# Mutating an antibody Fv against ribosomal protein uS15

Target, small ribosomal subunit protein uS15 from Leptospira biflexa serovar Patoc: MITKEQKQQIIATFGSKPNDTGSAEVQIALLDSRIKDLTEHFKANKKDFHSRRGLIAMVNQRKSLLEYLKRSNLESYKKLIEKLGLRK

Starting Fv: VH: EVQLVESGAEVKKPGSSVKVSCKASGDTDDDIDVSWVRQAPGQGLEWMGGILSADGTRNYAQKFQGRVTITADESTSTAYMELSSLRSEDTAVYYCARLELFVTESLNLIWALDVWGQGTTVTVSS VL: QSALTQPASVSGSLGQSVTISCTGSSSYFDEDGLVSWYQQHPGKAPNLMIYDEERASGVSNRFSGSKSGNTASLTISGLQAEDEADYYCSSDEGFPIIVFGGGTKLTVL

In silico complex, binder last:
Amino acid sequence: MITKEQKQQIIATFGSKPNDTGSAEVQIALLDSRIKDLTEHFKANKKDFHSRRGLIAMVNQRKSLLEYLKRSNLESYKKLIEKLGLRK
Amino acid sequence: EVQLVESGAEVKKPGSSVKVSCKASGDTDDDIDVSWVRQAPGQGLEWMGGILSADGTRNYAQKFQGRVTITADESTSTAYMELSSLRSEDTAVYYCARLELFVTESLNLIWALDVWGQGTTVTVSS
Amino acid sequence: QSALTQPASVSGSLGQSVTISCTGSSSYFDEDGLVSWYQQHPGKAPNLMIYDEERASGVSNRFSGSKSGNTASLTISGLQAEDEADYYCSSDEGFPIIVFGGGTKLTVL
């Protein structure tokens, strides 16, 4: 689970304005951080069925938001995937 | 460590059905998540379908839709594949393989088959 | 049904490197297309070698996976006699649907 400090850092880093909690860029960055945390739990607890369902849901949500961002603002999409290490 | 042990070889007549079992043993729980993959003599691998038992999800390859039924018994950690209306072209080795969800370094998800049974030879002849 | 194309055979000399290609339609290898690789010795069940670009547990670092455009590649370096086998790529079409390529026979000379 990410901390309040981690969430605020993500908003500051990826937001276009102070307290930008609603942008696709921020939502994707928050999901990416949560996926990292849940991935560590899942790797250690492969039989935790609820973690598997949660991980699948978050990865699909991130994919949907990335597709939306690519369609709506290609330059922002390119910058975001580079910043998050998703550029493949 | 998980092992998958399949039922023994079968000889069947055209028009009949075959049901192959796949028992998971070792470090397992109630769940059984498997795909069934067949291989005709001298041919490649052909995915038939799969089941995620805890999710209740089943999917079948279009080629086998209507002829294949995949089920699971979580109490015995055993999956079953039943293929009906057998033809000579169904002569093959039938593998069960564990569906495992992997997380890539880019935090993407991929289903892959990480543990395989020994294979069950089914021969369909008149 | 299979949208993954592999060469029927490849060969390489002991100690050299070979690359086996797996080419999908553009819809398979859009930005999120993921491919796995399996090795099968004669008379034996397949073994998972690579998922996406990562080695499965216990797989030698002589095996590596990569992808570019519509093509995924399995590279085997330092070829050994035991590498002679059939190799299959597969694509995850979604939960839990798997599609296999036609397979590639590797001969070690």
């Amino acid at each position: 689970m990410i901390t309040k400090e981690q969430k605020q850092q993500i908003i500051a880093t990826f937001g276009s304005k102070p307290n930008d909690t609603g942008s696709a860029e921020v939502q994707i960055a928050l999901l990416d951080s949560r996926i990292k945390d849940l991935t560590e739990h899942f790797k250690a607890n492969k039989k935790d069925f609820h973690s598997r369902r949660g991980l699948i849901a978050m990865v699909n949500q991130r994919k949907s938001l990335l597709e939306y961002l690519k369609r709506s603002n290609l330059e922002s999409y390119k910058k975001l995937i580079e910043k998050l290490g998703l550029r493949k | 460590e998980v092992q998958l042990v399949e039922s023994g070889a079968e000889v069947k007549k055209p028009g009949s059905s075959v049901k192959v079992s796949c028992k998971a043993s070792g470090d397992t729980d109630d769940d059984i998540d498997v795909s069934w993959v067949r291989q005709a003599p001298g041919q490649g691998l052909e995915w038939m379908g799969g089941i995620l038992s805890a999710d209740g999800t089943r999917n079948y390859a279009q080629k086998f839709q209507g002829r294949v039924t995949i089920t699971a018994d979580e109490s015995t950690s055993t999956a079953y594949m039943e293929l009906s209306s057998l033809r000579s072209e169904d002569t093959a080795v039938y593998y069960c393989a564990r569906l495992e969800l992997f997380v890539t370094e880019s935090l993407n998800l991929i289903w892959a088959l990480d543990v395989w049974g020994q294979g069950t030879t089914v021969t369909v002849s008149s | 049904q299979s949208a993954l194309t592999q060469p029927a055979s490849v060969s390489g000399s002991l100690g050299q490197s070979v690359t086996i290609s797996c080419t999908g339609s553009s819809s398979y290898f859009d930005e999120d297309g993921l491919v796995s690789w399996y090795q099968q010795h004669p008379g034996k069940a397949p073994n998972l070698m690579i998922y996406d670009e990562e080695r499965a547990s216990g797989v030698s670092n002589r095996f590596s996976g990569s992808k570019s455009g519509n093509t995924a590649s399995l590279t085997i370096s330092g070829l050994q006699a035991e590498d002679e086998a059939d190799y299959y790529c597969s694509s995850d079409e979604g939960f839990p649907i798997i599609v296999f390529g036609g397979g590639t026979k590797l001969t070690v000379l």

The site combined a hydrophobic helical surface (Ile35, Phe42, Leu55, Ile56, Val59) with many basic residues, including Lys46, Lys47, Arg52, Arg53 and Arg62. Antibody residues below are always marked heavy or light and numbered sequentially along each chain; unmarked residues are the target's. All structures and outcomes here came from a model, so treat them as plausible predictions that have not been tested.

## 1. Heavy p.Asp29Phe + light p.Asp30Trp

Heavy Asp29 rested against Lys47, while light Asp30 had no stable partner. Predicted binding after these mutations was about the same, so the starting Fv remained the current lead. Heavy Phe29 still met Lys47, and light Trp30 only grazed Tyr77, Leu86 and Arg87.

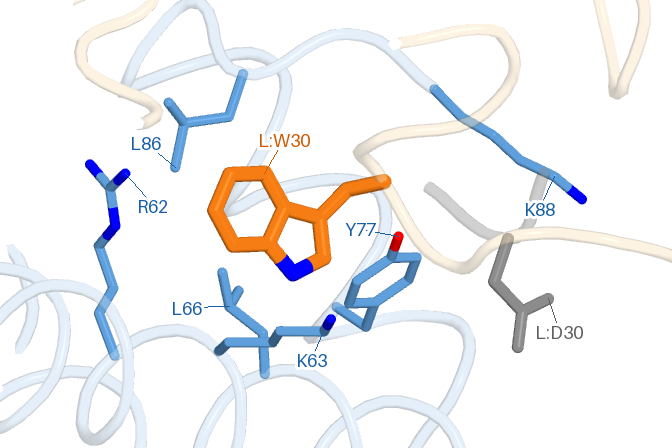
Light p.Asp30Trp near target Tyr77 and Leu86, with the old binder overlaid on the new pose (old side chain gray, new orange, target blue). Only one of the repeated predictions is pictured each time, with dashes for its possible hydrogen bonds; the text follows the consensus of the predictions, so the two can differ.

## 2. Heavy p.Thr57Lys + light p.Asp30Trp

Neither original residue consistently touched the target. The predicted effect on binding was an improvement, and this mutant became the current lead. Neither replacement made a lasting contact either, so the contacts left the gain unexplained.

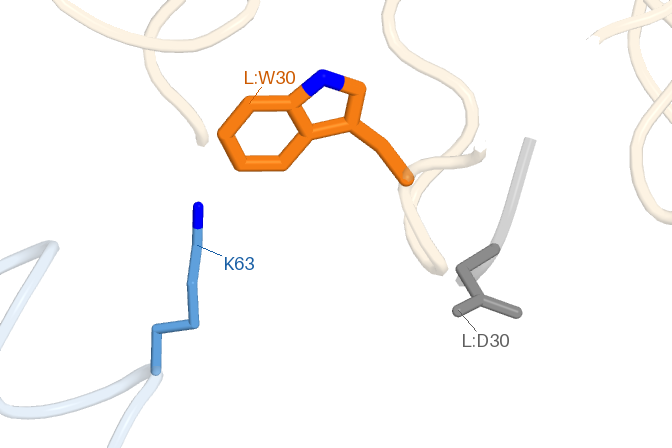
Light p.Asp30Trp near target Lys63.

## 3. Light p.Asp92Ser + light p.Phe95Asp

Both CDR-L3 residues lacked a regular target partner. The modelled interaction was essentially undisturbed, and the lead stood. The replacements also made no stable contact, suggesting tolerant positions.

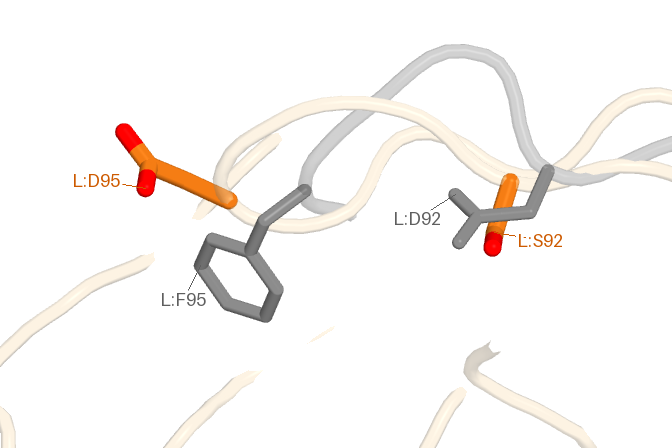
Light p.Asp92Ser + light p.Phe95Asp, with no target residue close enough to draw.

## 4. Heavy p.Asn108Asp + light p.Glu31Asp

Heavy Asn108 hydrogen-bonded to Arg62; light Glu31 had a salt bridge to Lys70 and a backbone hydrogen bond with Arg87. Computed binding was about the same, and the pair was set aside. Heavy Asp108 formed a salt bridge with Arg62, while light Asp31 kept Lys70 but lost Arg87, possibly an even trade.

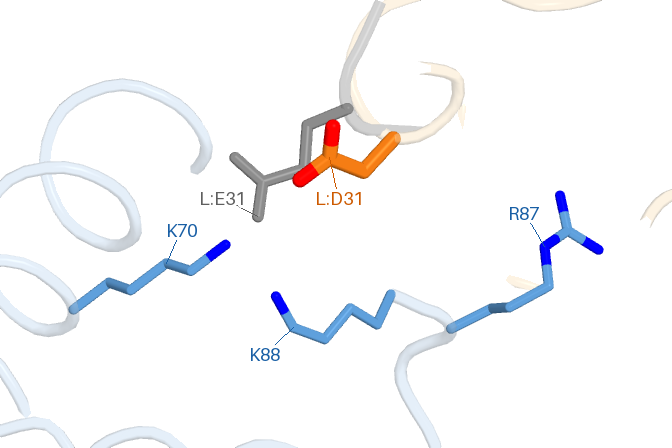
Light p.Glu31Asp with target Lys70, Arg87 and Lys88.

## 5. Heavy p.Leu107Tyr + light p.Gly94Asp

Heavy Leu107 lay against Ile35 and Lys36, with a backbone hydrogen bond to Arg62; light Gly94 had no partner. Against the current lead, the predicted effect was reduced binding. The tyrosine kept those contacts and added Thr39, and light Asp94 stayed unengaged. However, heavy Glu100 and heavy Leu101 lost their bonds to Lys46, which may have outweighed the extra packing.

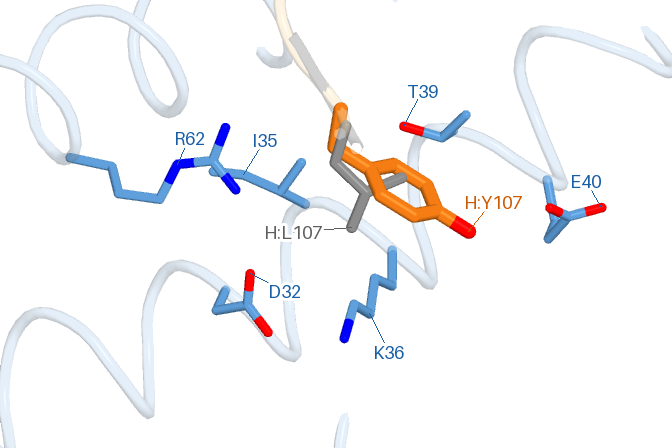
Heavy p.Leu107Tyr with target Ile35, Lys36, Thr39 and Arg62.

## 6. Heavy p.Asp55Glu + heavy p.Leu107Tyr + light p.Glu31Asp

Heavy Asp55 bridged Arg52 and Arg53, heavy Leu107 met Ile35, Lys36 and Arg62, and light Glu31 held Lys70 and Arg87. These mutations undermined the modelled interaction. Heavy Tyr107 traded its Arg62 bond for one to Glu40, heavy Glu55 kept only Arg53, and light Asp31 only Lys70. Both Lys46 bonds vanished again, so several losses probably contributed.

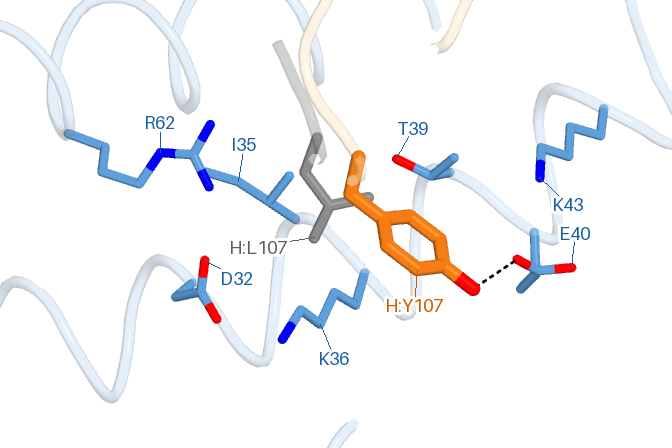
Heavy p.Leu107Tyr with target Lys36, Thr39, Glu40 and Arg62.

## 7. Heavy p.Leu107Tyr + light p.Glu31Asp + light p.Phe95Asp

Heavy Leu107 and light Glu31 began with those same contacts, and light Phe95 with none. Expected binding was about level with the lead, which stayed. The pose shifted: heavy Tyr107 touched Lys36, Thr39 and Arg62, and light Asp31 moved to Lys63. The Lys46 bonds survived, perhaps explaining the tolerance.

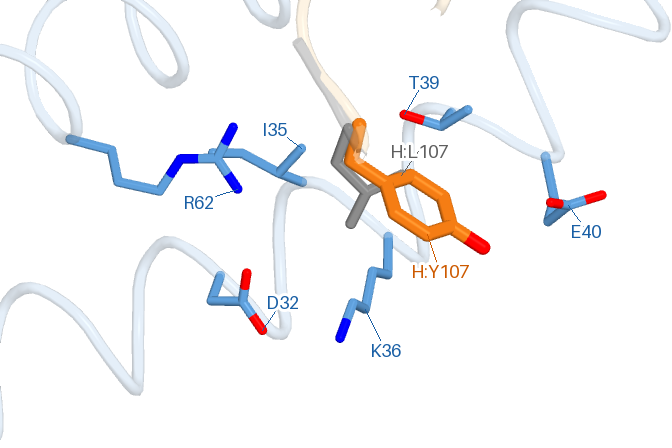
Heavy p.Leu107Tyr beside target Lys36, Thr39 and Arg62.

## 8. Heavy p.Leu52Ala + heavy p.Leu101Met

Heavy Leu52 brushed Arg52; heavy Leu101 sat against Arg52 and Ile56, with a backbone bond to Lys46. The computed effect on binding was a reduction. The methionine added Phe42 but lost Lys46, the alanine made no contact, and heavy Asp55 lost its Arg53 bridge. Either mutation could have been responsible.

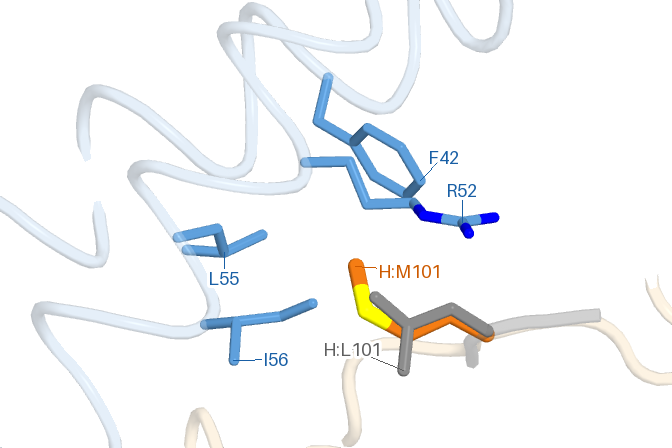
Heavy p.Leu101Met with target Phe42, Arg52 and Ile56.

## 9. Heavy p.Ser106Tyr + light p.Tyr28Ile + light p.Glu31Asp

Heavy Ser106 skimmed Arg62 and Leu86, light Tyr28 had no partner, and light Glu31 held Lys70 and Arg87. The predicted interaction was largely undisturbed, and nothing was kept. Heavy Tyr106 lay against Leu86 and Arg87, and light Asp31 bridged Lys70 and Lys88, but these contacts brought no clear benefit.

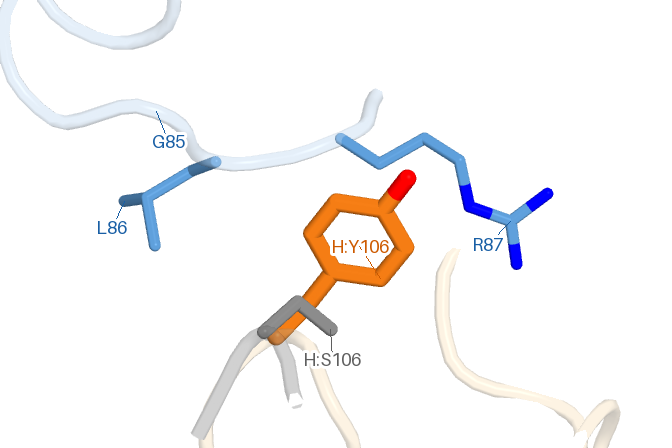
Heavy p.Ser106Tyr with target Gly85, Leu86 and Arg87.

## 10. Heavy p.Ser106Tyr + heavy p.Leu107Tyr + light p.Gly94Asp

Heavy Ser106 grazed Arg62 and Leu86, heavy Leu107 met Ile35, Lys36 and Arg62, and light Gly94 was unengaged. Predicted binding was slightly stronger, making this the current lead. Heavy Tyr106 covered Leu86 and Arg87, while heavy Tyr107 exchanged Ile35 for Thr39. Only heavy p.Ser106Tyr separated this from mutant 5, so it apparently rescued that combination, perhaps through added packing with the Lys46 bonds intact.

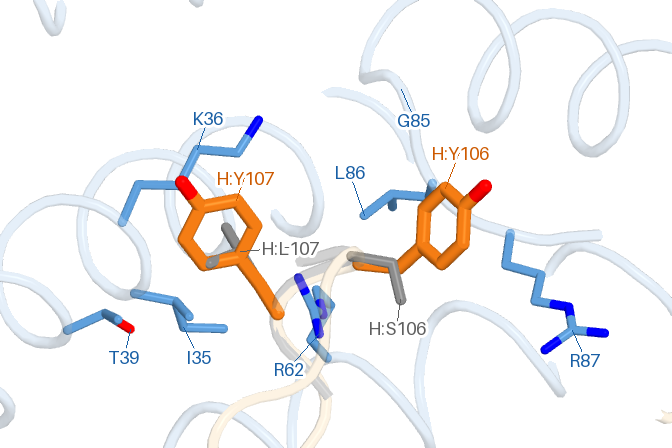
Heavy p.Ser106Tyr + heavy p.Leu107Tyr with target Lys36, Thr39, Leu86 and Arg87.

## 11. Heavy p.Leu109Tyr + light p.Trp30Gln

Heavy Leu109 nestled against Leu55, Ile56 and Val59; light Trp30 had no lasting contact. The mutations severely undermined the modelled interaction. The tyrosine left Ile56 and reached Ile35, Thr39 and Arg62, the pose shifted, and contacts with Lys47 and Phe49 were lost. The larger ring may have displaced the Fv here, though the light mutation could also have mattered.

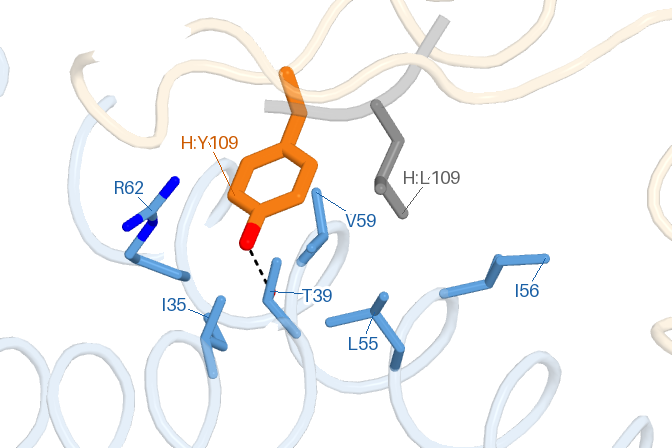
Heavy p.Leu109Tyr with target Thr39, Leu55, Ile56 and Val59.

## 12. Heavy p.Asp29Phe + heavy p.Asp55Glu

Heavy Asp29 touched Lys47, and heavy Asp55 bridged Arg52 and Arg53. The predicted effect was neutral, leaving the lead in place. The phenylalanine lost Lys47; the glutamate bridged Arg52 but merely touched Arg53. New light-chain contacts with Leu66 and Lys70 may have compensated.

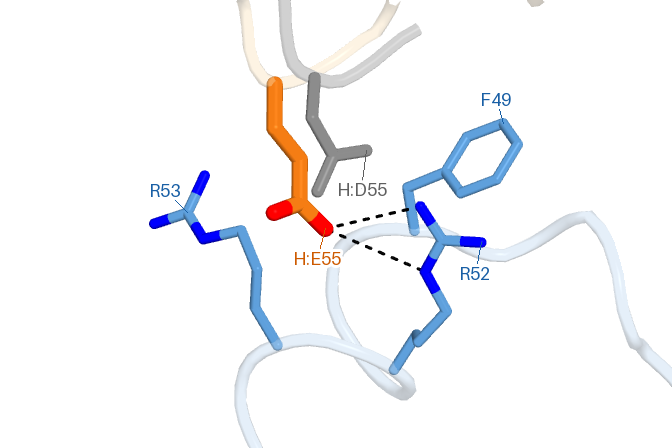
Heavy p.Asp55Glu with target Phe49, Arg52 and Arg53.

## 13. Heavy p.Asn108Asp + light p.Glu31Asp

Heavy Asn108 hydrogen-bonded to Arg62, and light Glu31 paired with Lys70. The computed interaction was slightly reinforced, and this became the current lead. Heavy Asp108 formed a salt bridge with Arg62 and light Asp52 gained one with Arg87, while light Asp31 only brushed Lys88. Both bridges also appeared in the neutral mutant 4, so any benefit seemed small and dependent on background.

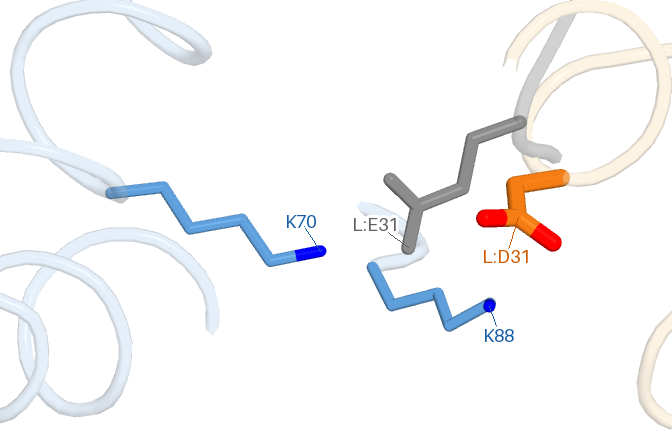
Light p.Glu31Asp with target Lys70 and Lys88.

## 14. Heavy p.Asp29Phe + heavy p.Asp55Glu

In the new lead, heavy Asp29 still met Lys47, and heavy Asp55 both arginines. Predicted binding was about the same, and the pair was dropped. The phenylalanine grazed Lys47, and the glutamate touched Arg53 without either salt bridge. The contacts did not explain why that cost so little.

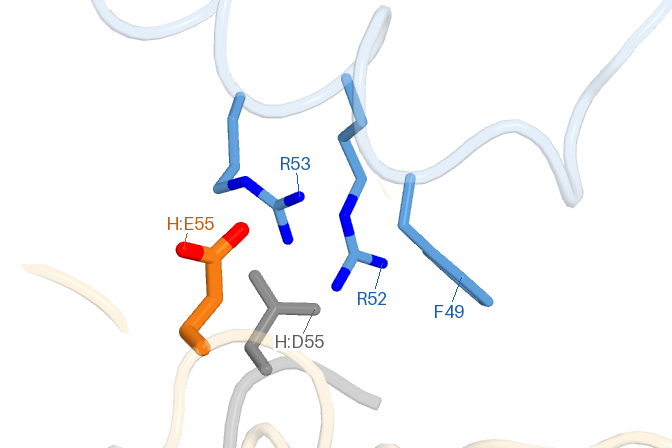
Heavy p.Asp55Glu beside target Phe49, Arg52 and Arg53.

## 15. Heavy p.Asp31Ala + heavy p.Tyr107Leu

Heavy Asp31 leaned on Phe49; heavy Tyr107 met Lys36, Thr39 and Arg62. The modelled effect was neutral, so the lead stood. Alanine retained Phe49, and leucine swapped Thr39 for Ile35 while keeping the backbone bond to Arg62. Both looked like adequate substitutes.

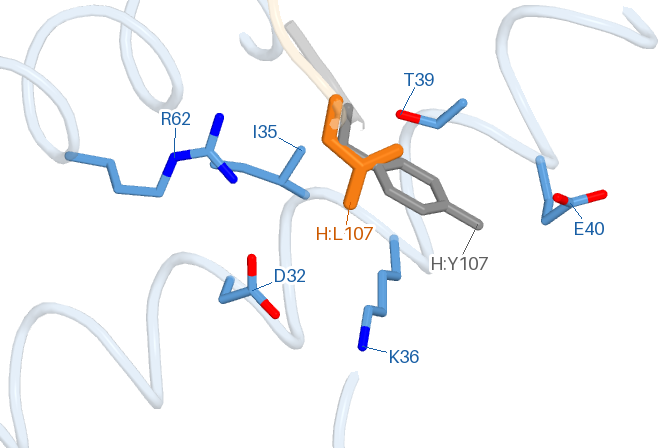
Heavy p.Tyr107Leu with target Ile35, Lys36, Thr39 and Arg62.

## 16. Heavy p.Asp55Gln + heavy p.Tyr107Leu

Heavy Asp55 paired with Arg52 and Arg53, and heavy Tyr107 started as above. The mutations undermined the predicted interaction. Uncharged glutamine lost both bridges and rested on Phe49. Since leucine made the same contacts as in mutant 15, the glutamine was the likelier cause.

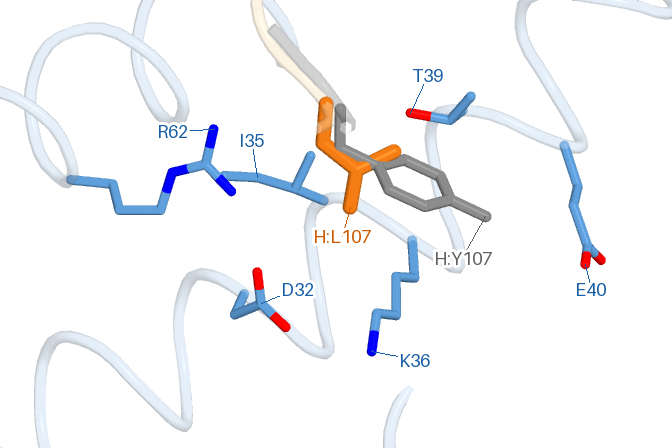
Heavy p.Tyr107Leu beside target Ile35, Lys36 and Arg62.

## 17. Heavy p.Asp55Glu + heavy p.Tyr107Leu

The same two residues were replaced, starting from the same contacts. Computed binding was weaker. Glutamate left both arginines for Phe49, leucine added Ile35, and heavy Glu100 lost Lys46. Each mutation had been tolerated in another pairing, so the combination may have been the problem.

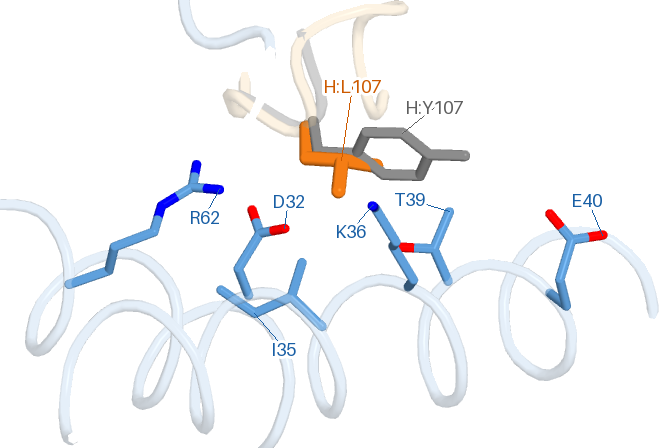
Heavy p.Tyr107Leu near target Ile35, Lys36 and Thr39.

## 18. Heavy p.Leu109Tyr + light p.Asp31Trp

Heavy Leu109 covered Leu55, Ile56 and Val59, while light Asp31 skimmed Lys88. The predicted effect was neutral, and the lead was retained. This tyrosine kept Ile56 and Val59 and hydrogen-bonded to Asn60; the tryptophan found no partner. Unlike in mutant 11, the ring apparently found room without moving the Fv.

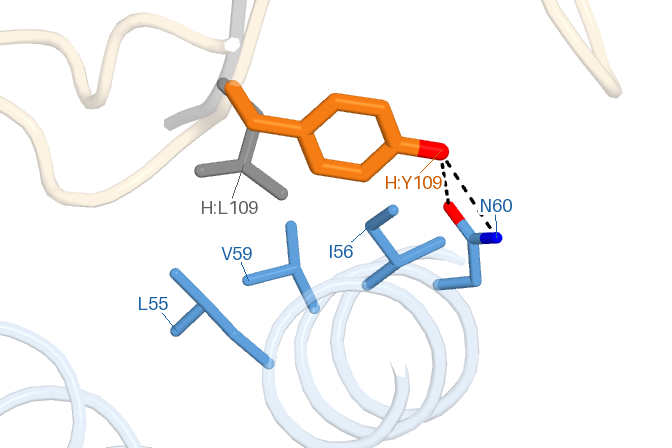
Heavy p.Leu109Tyr with target Ile56, Val59 and Asn60.

## 19. Heavy p.Tyr106Asp + heavy p.Leu109Thr

Heavy Tyr106 lay on Leu86 and Arg87, and heavy Leu109 on Leu55, Ile56 and Val59. The modelled interaction was greatly undermined. The new aspartate bridged Arg87, but light Asp52 lost its own bridge there, and threonine reached only Leu55. Lost hydrophobic packing was a plausible cause, although neither mutation was tested alone.

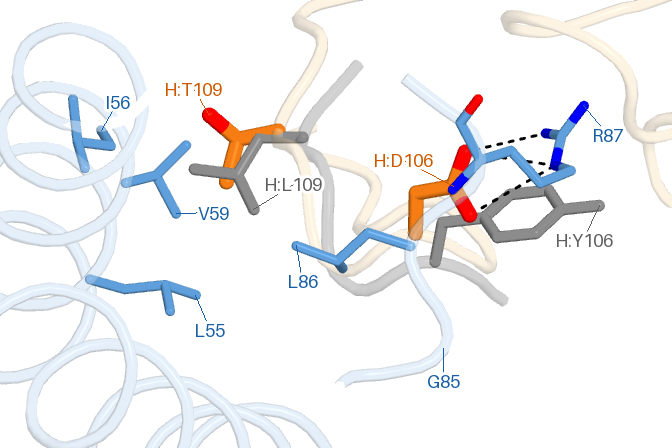
Heavy p.Tyr106Asp + heavy p.Leu109Thr with target Leu55, Ile56, Val59 and Arg87.

## The resulting design and what the target wants

The best design was mutant 13: VH: EVQLVESGAEVKKPGSSVKVSCKASGDTDDDIDVSWVRQAPGQGLEWMGGILSADGKRNYAQKFQGRVTITADESTSTAYMELSSLRSEDTAVYYCARLELFVTEYYDLIWALDVWGQGTTVTVSS VL: QSALTQPASVSGSLGQSVTISCTGSSSYFWDDGLVSWYQQHPGKAPNLMIYDEERASGVSNRFSGSKSGNTASLTISGLQAEDEADYYCSSDEDFPIIVFGGGTKLTVL

It carried heavy p.Thr57Lys + p.Ser106Tyr + p.Leu107Tyr + p.Asn108Asp and light p.Asp30Trp + p.Glu31Asp + p.Gly94Asp. Its predicted binding was far better than the starting Fv's, with moderate confidence in the interface. The clearest single step, mutant 2, had no explanation in the contacts.

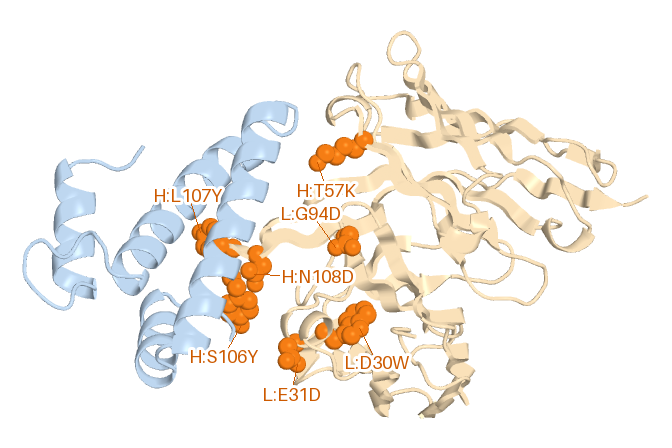
The final complex, with the target pale blue, the binder pale orange and the mutated side chains as orange spheres.

The predictions favored a hydrophobic CDR-H3 surrounded by acidic side chains. Heavy Leu101, Val103 and Leu109 covered the target's Phe42, Leu55, Ile56 and Val59. Tyrosine at heavy 106 added packing on Leu86 and Arg87, and alongside it heavy 107 accepted leucine or tyrosine. Around that core, heavy Asp33 and heavy Asp55 paired with Arg52, the latter also with Arg53, heavy Glu100 with Lys46, heavy Asp108 with Arg62, and light Asp52 and light Glu53 with Arg87.

In the model, the safest choices were aspartate at heavy 55 and leucine at heavy 109, since mutants replacing either were neutral at best. The predictions argued against combinations that broke the Lys46 salt bridge, removed the charge at heavy 55, or put a small polar residue at heavy 109.